Side-chain preferences of a minibinder against a HicB family protein

A tyrosine near the end of a helix marks one edge of the binding site on the target, a predicted nuclease of the RNase H fold (HicB family) from Bacillales. The site spans that helix, a neighboring strand and several acidic loop residues. All structures and binding effects described here are computed, and none has been measured.

Target sequence: MVSGYRSGIEGGVKTGMKKELAHYVSLPYTLLVHSIKDESGEYFVGCVLELDGCMSDGDTLEEAYENTQEAMEGYLEVKLAYGDPIPRPIKEKDMLNGNANIYLPETLQQRLTVEAKKEGVSLNQYILRKLSE

Starting binder, 72 residues: MIRDVIKFALESIKKLVEEGEPVYFKLSDDIELKATLVEADPKNNRYMVLVQIKFKDKSRPRRVYLPLKKPQ

Here is the predicted structure of the unmutated complex.
């Protein structure tokens, strides 16, 4: 028998896997899109923060966003077909627990901690405000 | 189009890993695909494949990265 991966991709997606894919695609993954200027001109690169290596691009911001969404679907489909672990979105964790775990370089963590203390707020409150600006 | 890109990448992964050369496929008169291996972790059978989608009327290809495994 060919691996389940091939059956899930080449022979079509079984009903259970199709439902599971739709579930993961619906989760609030964090899509980041930014511009790049190089010798080919300006274009936009998208990635999915929680999904290592999940990236695409486009000629416009909207195009890069749409292409990254499509890439995410492919990324998730491949992970599901292999039976590989799939990271959950950070926003999903925030909604469930009200907490976020961020890994910061030591110097950035020290600076933000001092700045938060100067303003009389928690580090989390300070970071949230800065990310919301 | 993403399913065509995935199918091409899956058909290419063994050749990419074993030969180390890009794989090309003309999807249509206006679209050509190029697969290259951009990261390799053979011990864990994990490979990151870049598929470049070249459109006839565009100078810069669109890029898609897929986390694949070499079939046994």
């Amino acid at each position: 028998m060919v691996s389940g991966y091939r059956s899930g991709i080449e022979g079509g997606v079984k009903t259970g896997m199709k439902k599971e894919l739709a579930h993961y695609v619906s989760l609030p993954y964090t899509l980041l899109v930014h511009s790049i200027k190089d010798e080919s001109g300006e274009y936009f690169v998208g990635c999915v923060l929680e999904l290592d290596g999940c990236m695409s691009d486009g000629d416009t911001l909207e195009e890069a966003y749409e292409n990254t969404q499509e890439a995410m679907e492919g990324y998730l489909e491949v992970k599901l077909a292999y039976g590989d672990p799939i990271p959950r979105p950070i926003k999903e964790k925030d909604m469930l627990n009200g907490n976020a775990n961020i890994y910061l370089p030591e110097t950035l963590q020290q600076r933000l901690t001092v700045e938060a203390k100067k303003e009389g707020v928690s580090l989390n409150q300070y970071i949230l405000r800065k990310l919301s600006e | 189009m993403i399913r065509d890109v995935i199918k091409f990448a899956l058909e290419s992964i063994k050749k990419l890993v074993e030969e180390g050369e890009p794989v090309y496929f003309k999807l249509s008169d206006d679209i050509e695909l190029k697969a290259t291996l951009v990261e390799a972790d053979p011990k864990n059978n994990r490979y990151m494949v870049l598929v470049q989608i070249k459109f006839k009327d565009k100078s810069r290809p669109r890029r898609v990265y897929l986390p694949l495994k070499k079939p046994q």

The binder's first helix sets Ile2, Arg3 and Ile6 against target Glu70, Glu77 and Gly74, respectively. Its fourth strand makes backbone hydrogen bonds to target Ser56 and Asp57, then runs past target Met55 and Val78. Basic residues in the loops at either end of this strand pair with target carboxylates. Every variant mutates the binder and is compared with the baseline, the best design up to that point.

The first variant, L10F, replaces a leucine in the binder helix that rests against target Tyr5. Predicted affinity rises, and the variant becomes the baseline. The phenylalanine contacts target Val78 and Tyr82 instead, while binder Ile6 gains contact with target Glu77 and binder Leu68 with target Tyr82. The larger ring probably completes a nonpolar cluster around the end of the target helix.

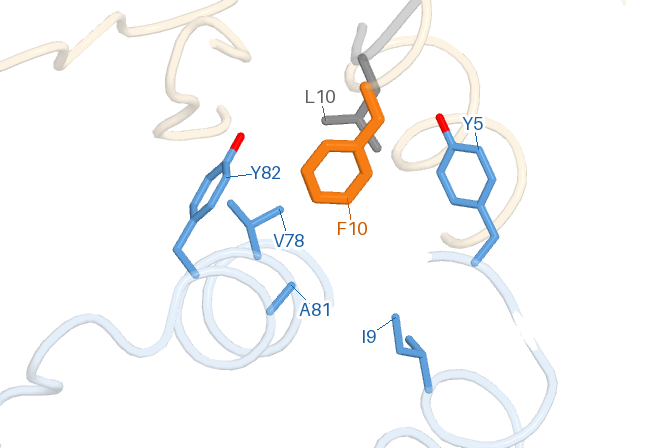
L10F, with the old side chain in gray, the new one in orange, and target residues including Tyr5, Val78 and Tyr82 in blue. In every panel, a dashed line is a polar contact in that particular model; the discussion ignores those that don't recur across predictions.

R3K and R62H together change two binder arginines: Arg3 forms a salt bridge with target Glu77, and Arg62, on the fourth strand, lies against target Asn67 and pairs with Glu70. Predicted affinity falls sharply, and the binder cannot be placed with confidence. Lysine keeps the charge with a different geometry, and histidine is shorter and mostly neutral, so either ion pair could suffer.

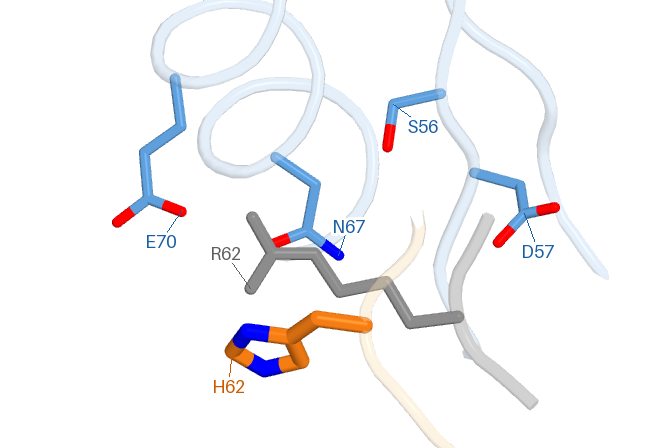
R62H beside target Asp57, Asn67 and Glu70.

P67F alters the binder strand where a proline nestles against target Tyr75, Val78 and Lys79. The mutation is computed to be strongly unfavorable. The phenylalanine lies against target Asp52 and Gly53 instead, and other contacts shift, with binder Ile2 leaving target Gly74. The ring may be too large for the proline's niche.

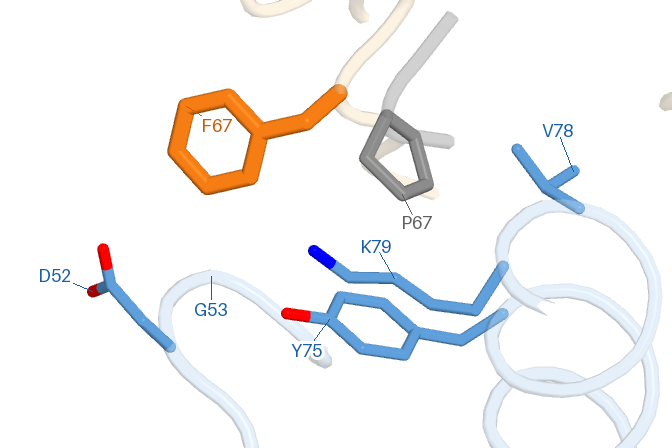
P67F among target Asp52, Gly53, Tyr75, Val78 and Lys79.

In the loop after the strand, K69E reverses the charge of binder Lys69, which pairs with target Asp84 and holds target Tyr82 through packing and a backbone hydrogen bond. Predicted affinity falls steeply. Both tyrosine contacts survive, but the glutamate sits close to target Asp84, so repulsion probably replaces attraction.

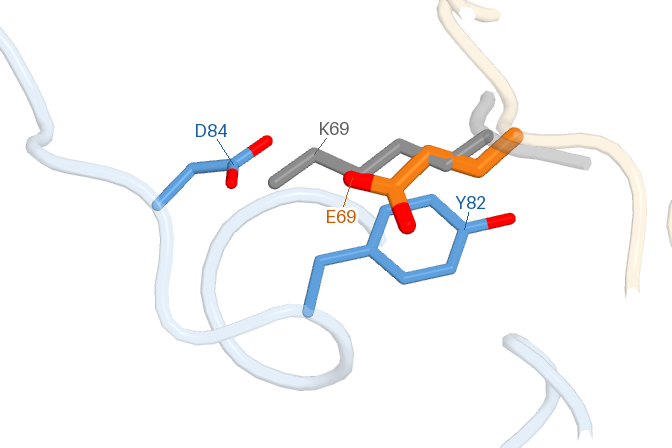
K69E with target Tyr82 and Asp84.

The next variant combines R3I, at the arginine paired with target Glu77, and P67M, at the proline against target Tyr75, Val78 and Lys79. The combination is computed to be highly unfavorable and yields no reliable binding mode. The lost charge, the swap of a compact ring for a flexible chain, or both may be responsible.

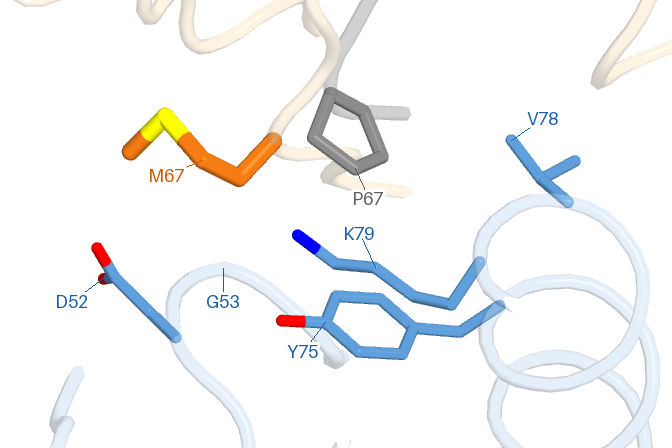
P67M near target Tyr75, Val78 and Lys79.

L66S puts serine in place of a binder strand leucine that only grazes target Gly74, Tyr75 and Val78. Predicted affinity falls a long way, and the binder's position becomes uncertain. Such slight contacts do not explain the loss. The leucine may instead support the binder's own fold, which a small polar residue would do poorly.

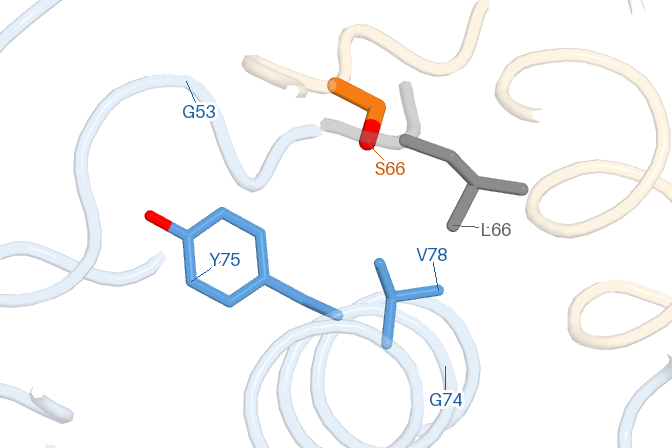
L66S with target Gly74, Tyr75 and Val78.

L66A changes the same leucine, accompanied by I2P at an isoleucine that touches target Glu70 and Gly74 and makes a backbone hydrogen bond to the former. This pair is computed to be very unfavorable, with no dependable model of the complex. Proline has no amide hydrogen to donate, and alanine removes most of the leucine's bulk, but the two effects cannot be separated.

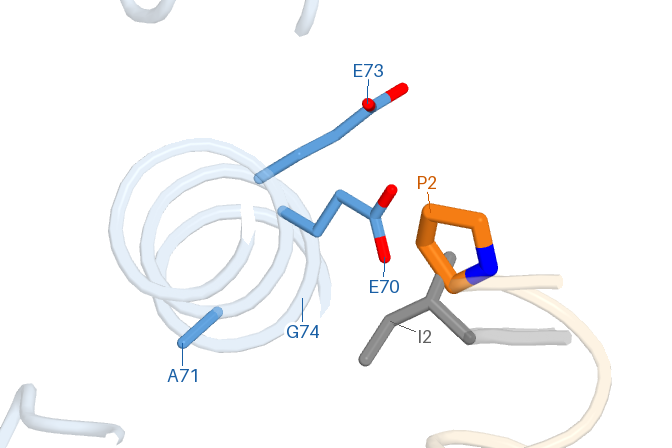
I2P beside target Glu70, Ala71, Glu73 and Gly74.

L66P tests proline alone at the binder leucine that skims target Gly74, Tyr75 and Val78. A large fall in predicted affinity follows, again without a well-defined complex. Proline both removes the leucine side chain and fits poorly within a strand, consistent with a structural role for this position.

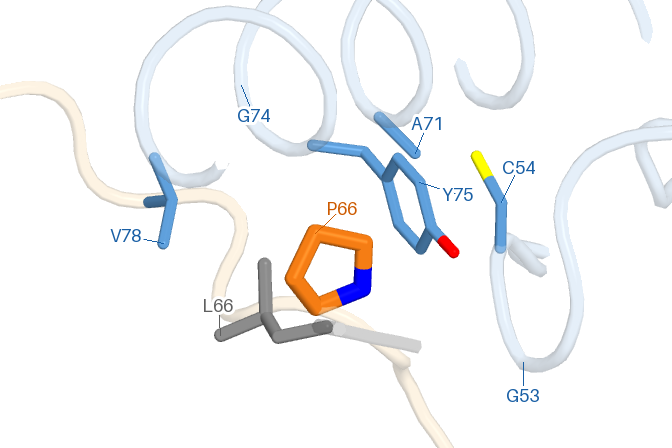
L66P among target Gly53, Cys54, Gly74, Tyr75 and Val78.

K69M substitutes an uncharged chain of similar length for the binder lysine that contacts target Tyr82 and Asp84. It is computed to be strongly unfavorable. Methionine keeps both tyrosine contacts but cannot form the salt bridge. Binder Arg46 pairs with target Asp84 instead, apparently without making up for the lysine.

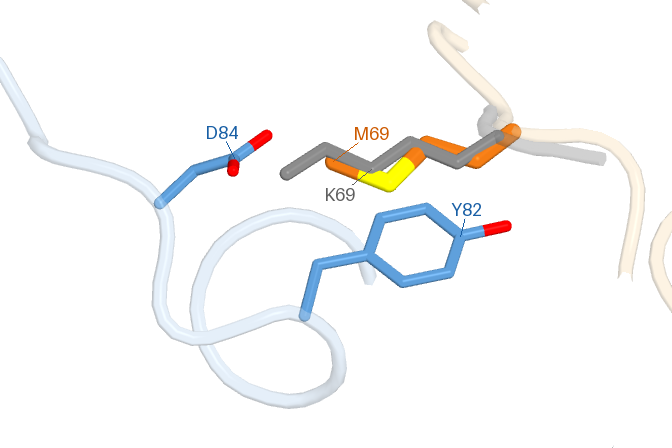
K69M next to target Tyr82 and Asp84.

R3I and R63M replace binder Arg3, the partner of target Glu77, and binder Arg63, which makes a backbone hydrogen bond to target Ser56 and both packs and pairs with target Asp57. Predicted affinity falls sharply, and no convincing placement emerges. Putting two nonpolar chains opposite carboxylates is a plausible cause, though neither mutation is tested alone.

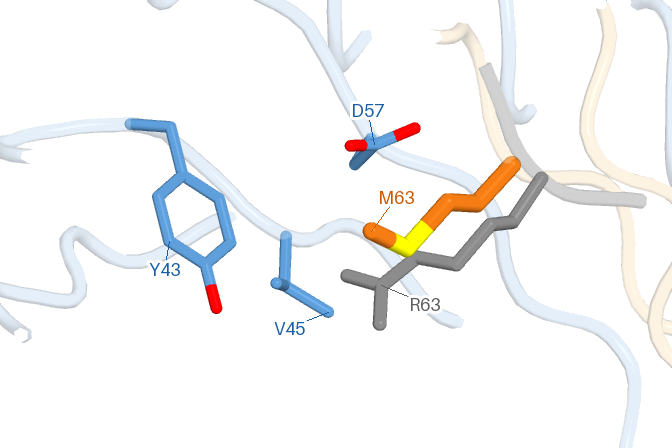
R63M with target Tyr43, Val45 and Asp57.

F10P changes the binder phenylalanine on target Val78 and Tyr82, while R60L changes a loop arginine that hydrogen bonds to target Ser40, lies on Tyr43 and pairs with Asp59. Together they are computed to be highly unfavorable, leaving the binding mode unresolved. Proline removes the aromatic ring and probably disturbs the helix, and leucine cannot make the arginine's polar contacts.

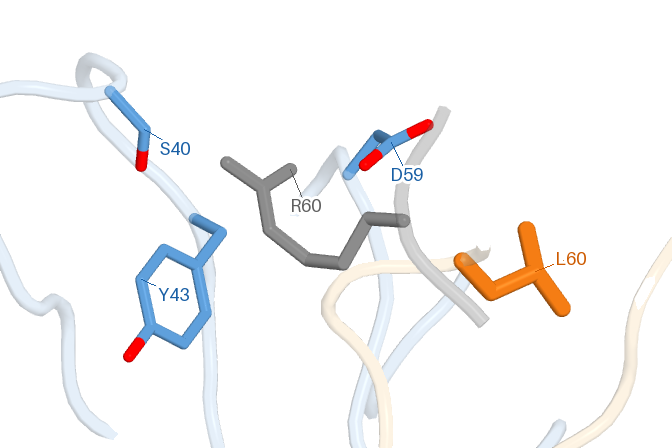
R60L, laid onto the earlier design's pose, with target Ser40, Tyr43 and Asp59.

P67N introduces a small polar residue where the binder proline meets target Tyr75, Val78 and Lys79. Predicted affinity falls far below the baseline. The asparagine only brushes target Val78 and Tyr82. Taken with the phenylalanine result, this suggests that the niche suits a compact, rigid, nonpolar ring.

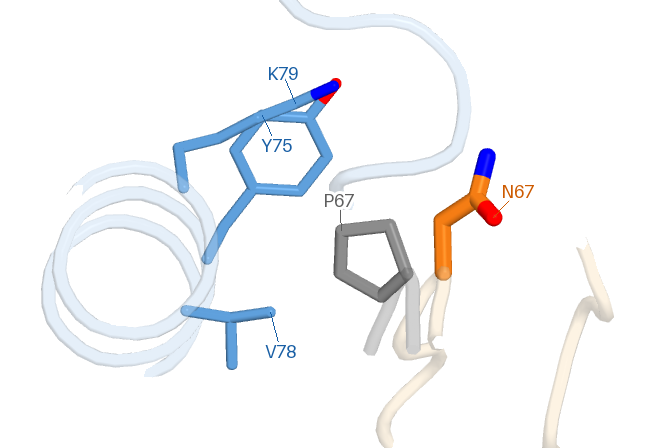
P67N beside target Tyr75, Val78 and Lys79.

I6Y enlarges the binder helix residue against target Gly74 and Glu77, and Y65I shrinks the strand residue against target Met55. The variant is computed to be very unfavorable. The new tyrosine touches target Gly74 and hydrogen bonds to its backbone, and the isoleucine still reaches target Met55. However, binder Ile2 loses target Gly74 and binder Pro67 loses target Val78. A bulky ring over the glycine may wedge the partners apart, although Y65I could also contribute.

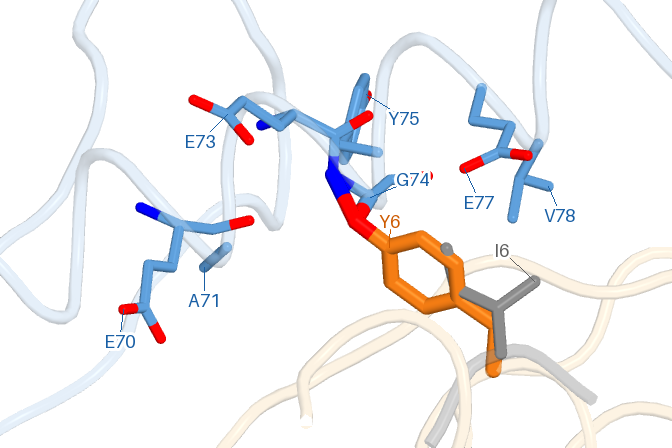
I6Y facing target Glu70, Gly74, Glu77 and Val78.

With K69Y, an aromatic residue replaces the binder lysine that lies on target Tyr82 and pairs with Asp84. Predicted affinity falls steeply. The new residue retains the contacts with target Tyr82 and hydrogen bonds to target Asp84, which also pairs with binder Arg46. Elsewhere, binder Ile2 and Pro67 lose target Gly74 and Val78, respectively. A neutral hydrogen bond seems a poor substitute for the positive charge, which all three replacements here lack.

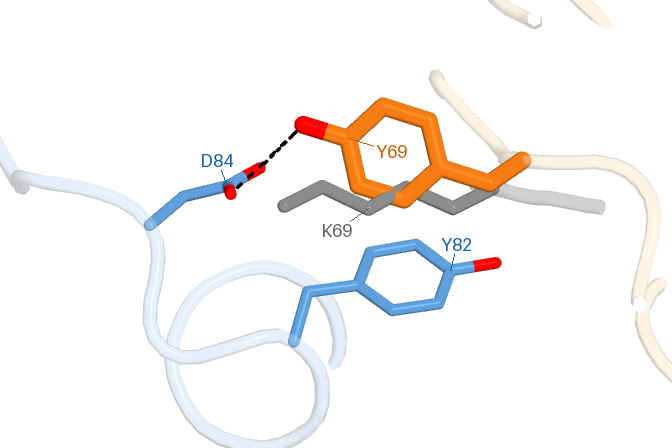
K69Y alongside target Tyr82 and Asp84.

R63S and L68M both lie on the binder strand, where Arg63 bonds to target Ser56 through the backbone and pairs with Asp57, and binder Leu68 touches target Val78 and Tyr82. The pair is computed to be favorable and joins L10F in the baseline. Serine makes backbone hydrogen bonds to both target Ser56 and Asp57, plus a further hydrogen bond to the aspartate. Methionine keeps only target Val78. Closer strand pairing may outweigh the lost salt bridge, but the gain cannot be assigned to either mutation.

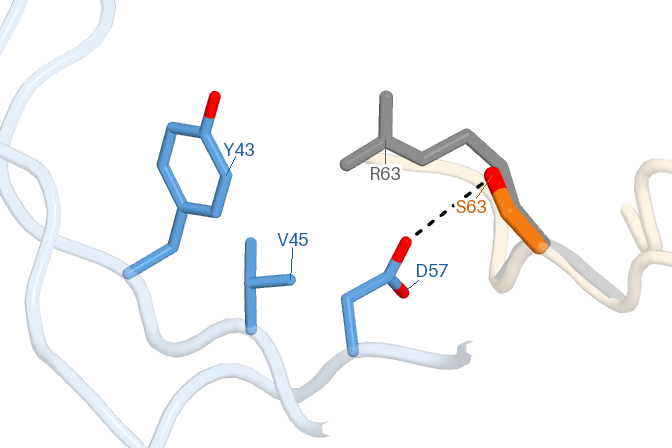
R63S near target Tyr43, Val45 and Asp57.

On this baseline, R60L removes the arginine that engages target Ser40, Tyr43 and Asp59, and L66K replaces the leucine lightly touching target Gly74, Tyr75 and Val78. Predicted affinity falls greatly, and the binder has no trustworthy placement. The loop presumably loses its polar anchor, while the lysine brings a charge into what may be a nonpolar part of the fold.

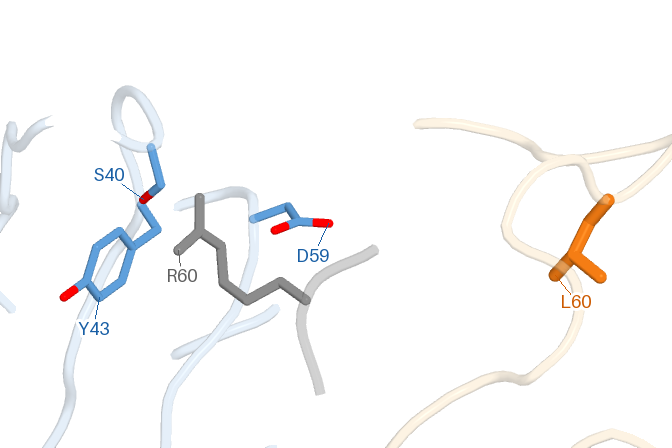
R60L superimposed on the earlier design's pose, beside target Ser40, Tyr43 and Asp59.

E32T changes a glutamate on the binder's second strand that has no lasting target contact, and R62Q neutralizes the arginine that meets target Asn67 and Glu70. This variant is computed to be unfavorable. The threonine likewise makes no stable contact, and binder Met48 gains one with target Gly53. Glutamine stays against target Asn67 but loses the salt bridge to Glu70, a likely source of the penalty.

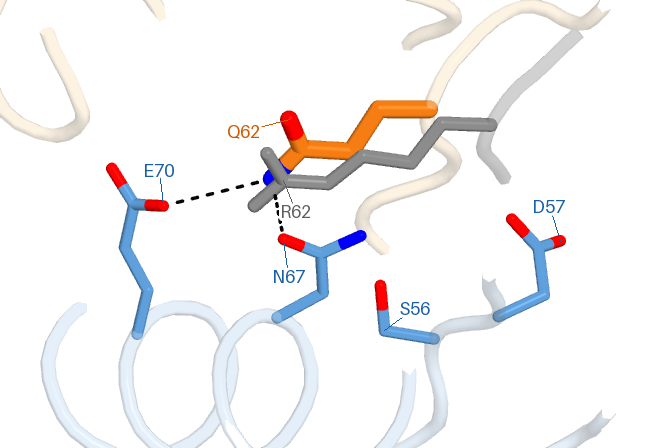
R62Q with target Ser56, Asp57, Asn67 and Glu70.

I2V shortens the binder isoleucine on target Glu70 and Gly74, while R62P replaces the arginine at target Asn67 and Glu70. Predicted affinity falls sharply, with no reliable arrangement of the two chains. Proline removes the charge and may distort the strand just before it pairs with the target, though a cost from valine cannot be excluded.

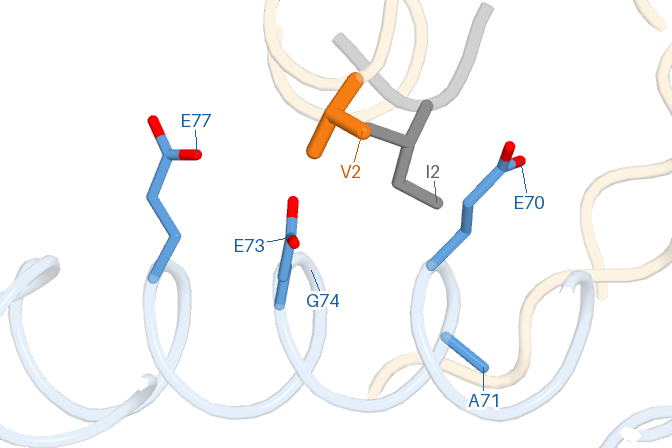
I2V near target Glu70, Gly74 and Glu77.

R62Q alone changes the same binder arginine, which rests on target Asn67 and pairs with Glu70. Predicted affinity falls. Glutamine again retains only the asparagine contact, and new contacts from binder Val64 to target Ala71 and binder Leu66 to target Gly74 do not compensate. The loss thus occurs without E32T, supporting the inference that the salt bridge matters.

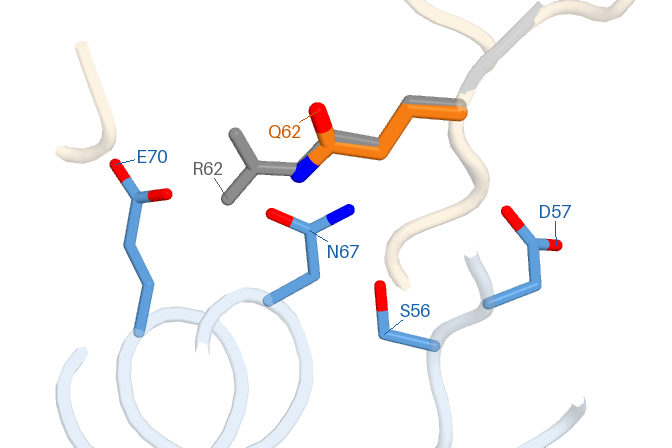
R62Q beside target Asn67 and Glu70.

The best design overall carries L10F, R63S and L68M. Its predicted affinity is far above that of the starting binder, and its interface is modelled with confidence.

Final sequence: MIRDVIKFAFESIKKLVEEGEPVYFKLSDDIELKATLVEADPKNNRYMVLVQIKFKDKSRPRSVYLPMKKPQ

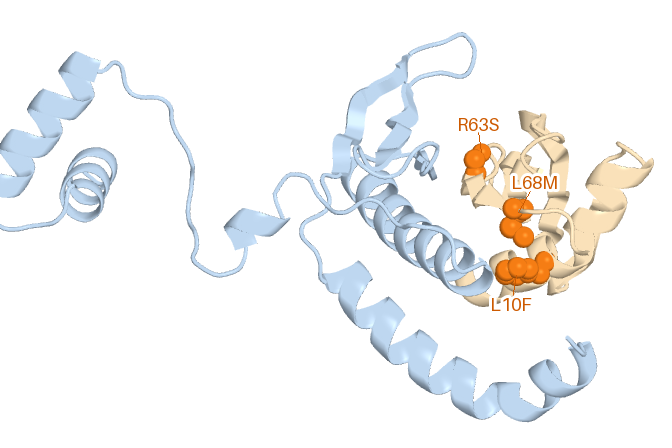
The final complex, with the target in pale blue, the binder in pale orange, and side chains that differ from the start as orange spheres.

The predictions favor a binder that covers the target helix with well-fitted nonpolar side chains. Binder Phe10 supplies an aromatic ring against target Val78 and Tyr82, binder Pro67 fits among target Tyr75, Val78 and Lys79, and binder Met68 adds to the cover of the valine. Binder Ile2 and Ile6 lie over target Gly74, and binder Tyr65 over target Met55, although these positions are only changed in double mutants.

Around this patch, the predictions favor positive charge at particular sites, most clearly binder Lys69 opposite target Asp84 and binder Arg62 opposite target Glu70. Binder Lys58 and Arg60 also pair with target Asp59, though their separate contributions are untested. Not every carboxylate needs a countercharge: at target Asp57, a hydrogen-bonding serine at binder position 63 serves well, at least alongside L68M. The changes to avoid are neutral or acidic residues at binder position 69, loss of charge at 62, bulky or polar residues at 67, and probably new prolines in the contacting helix or strand. The predictions also favor keeping binder Leu66, despite how little of the target it touches.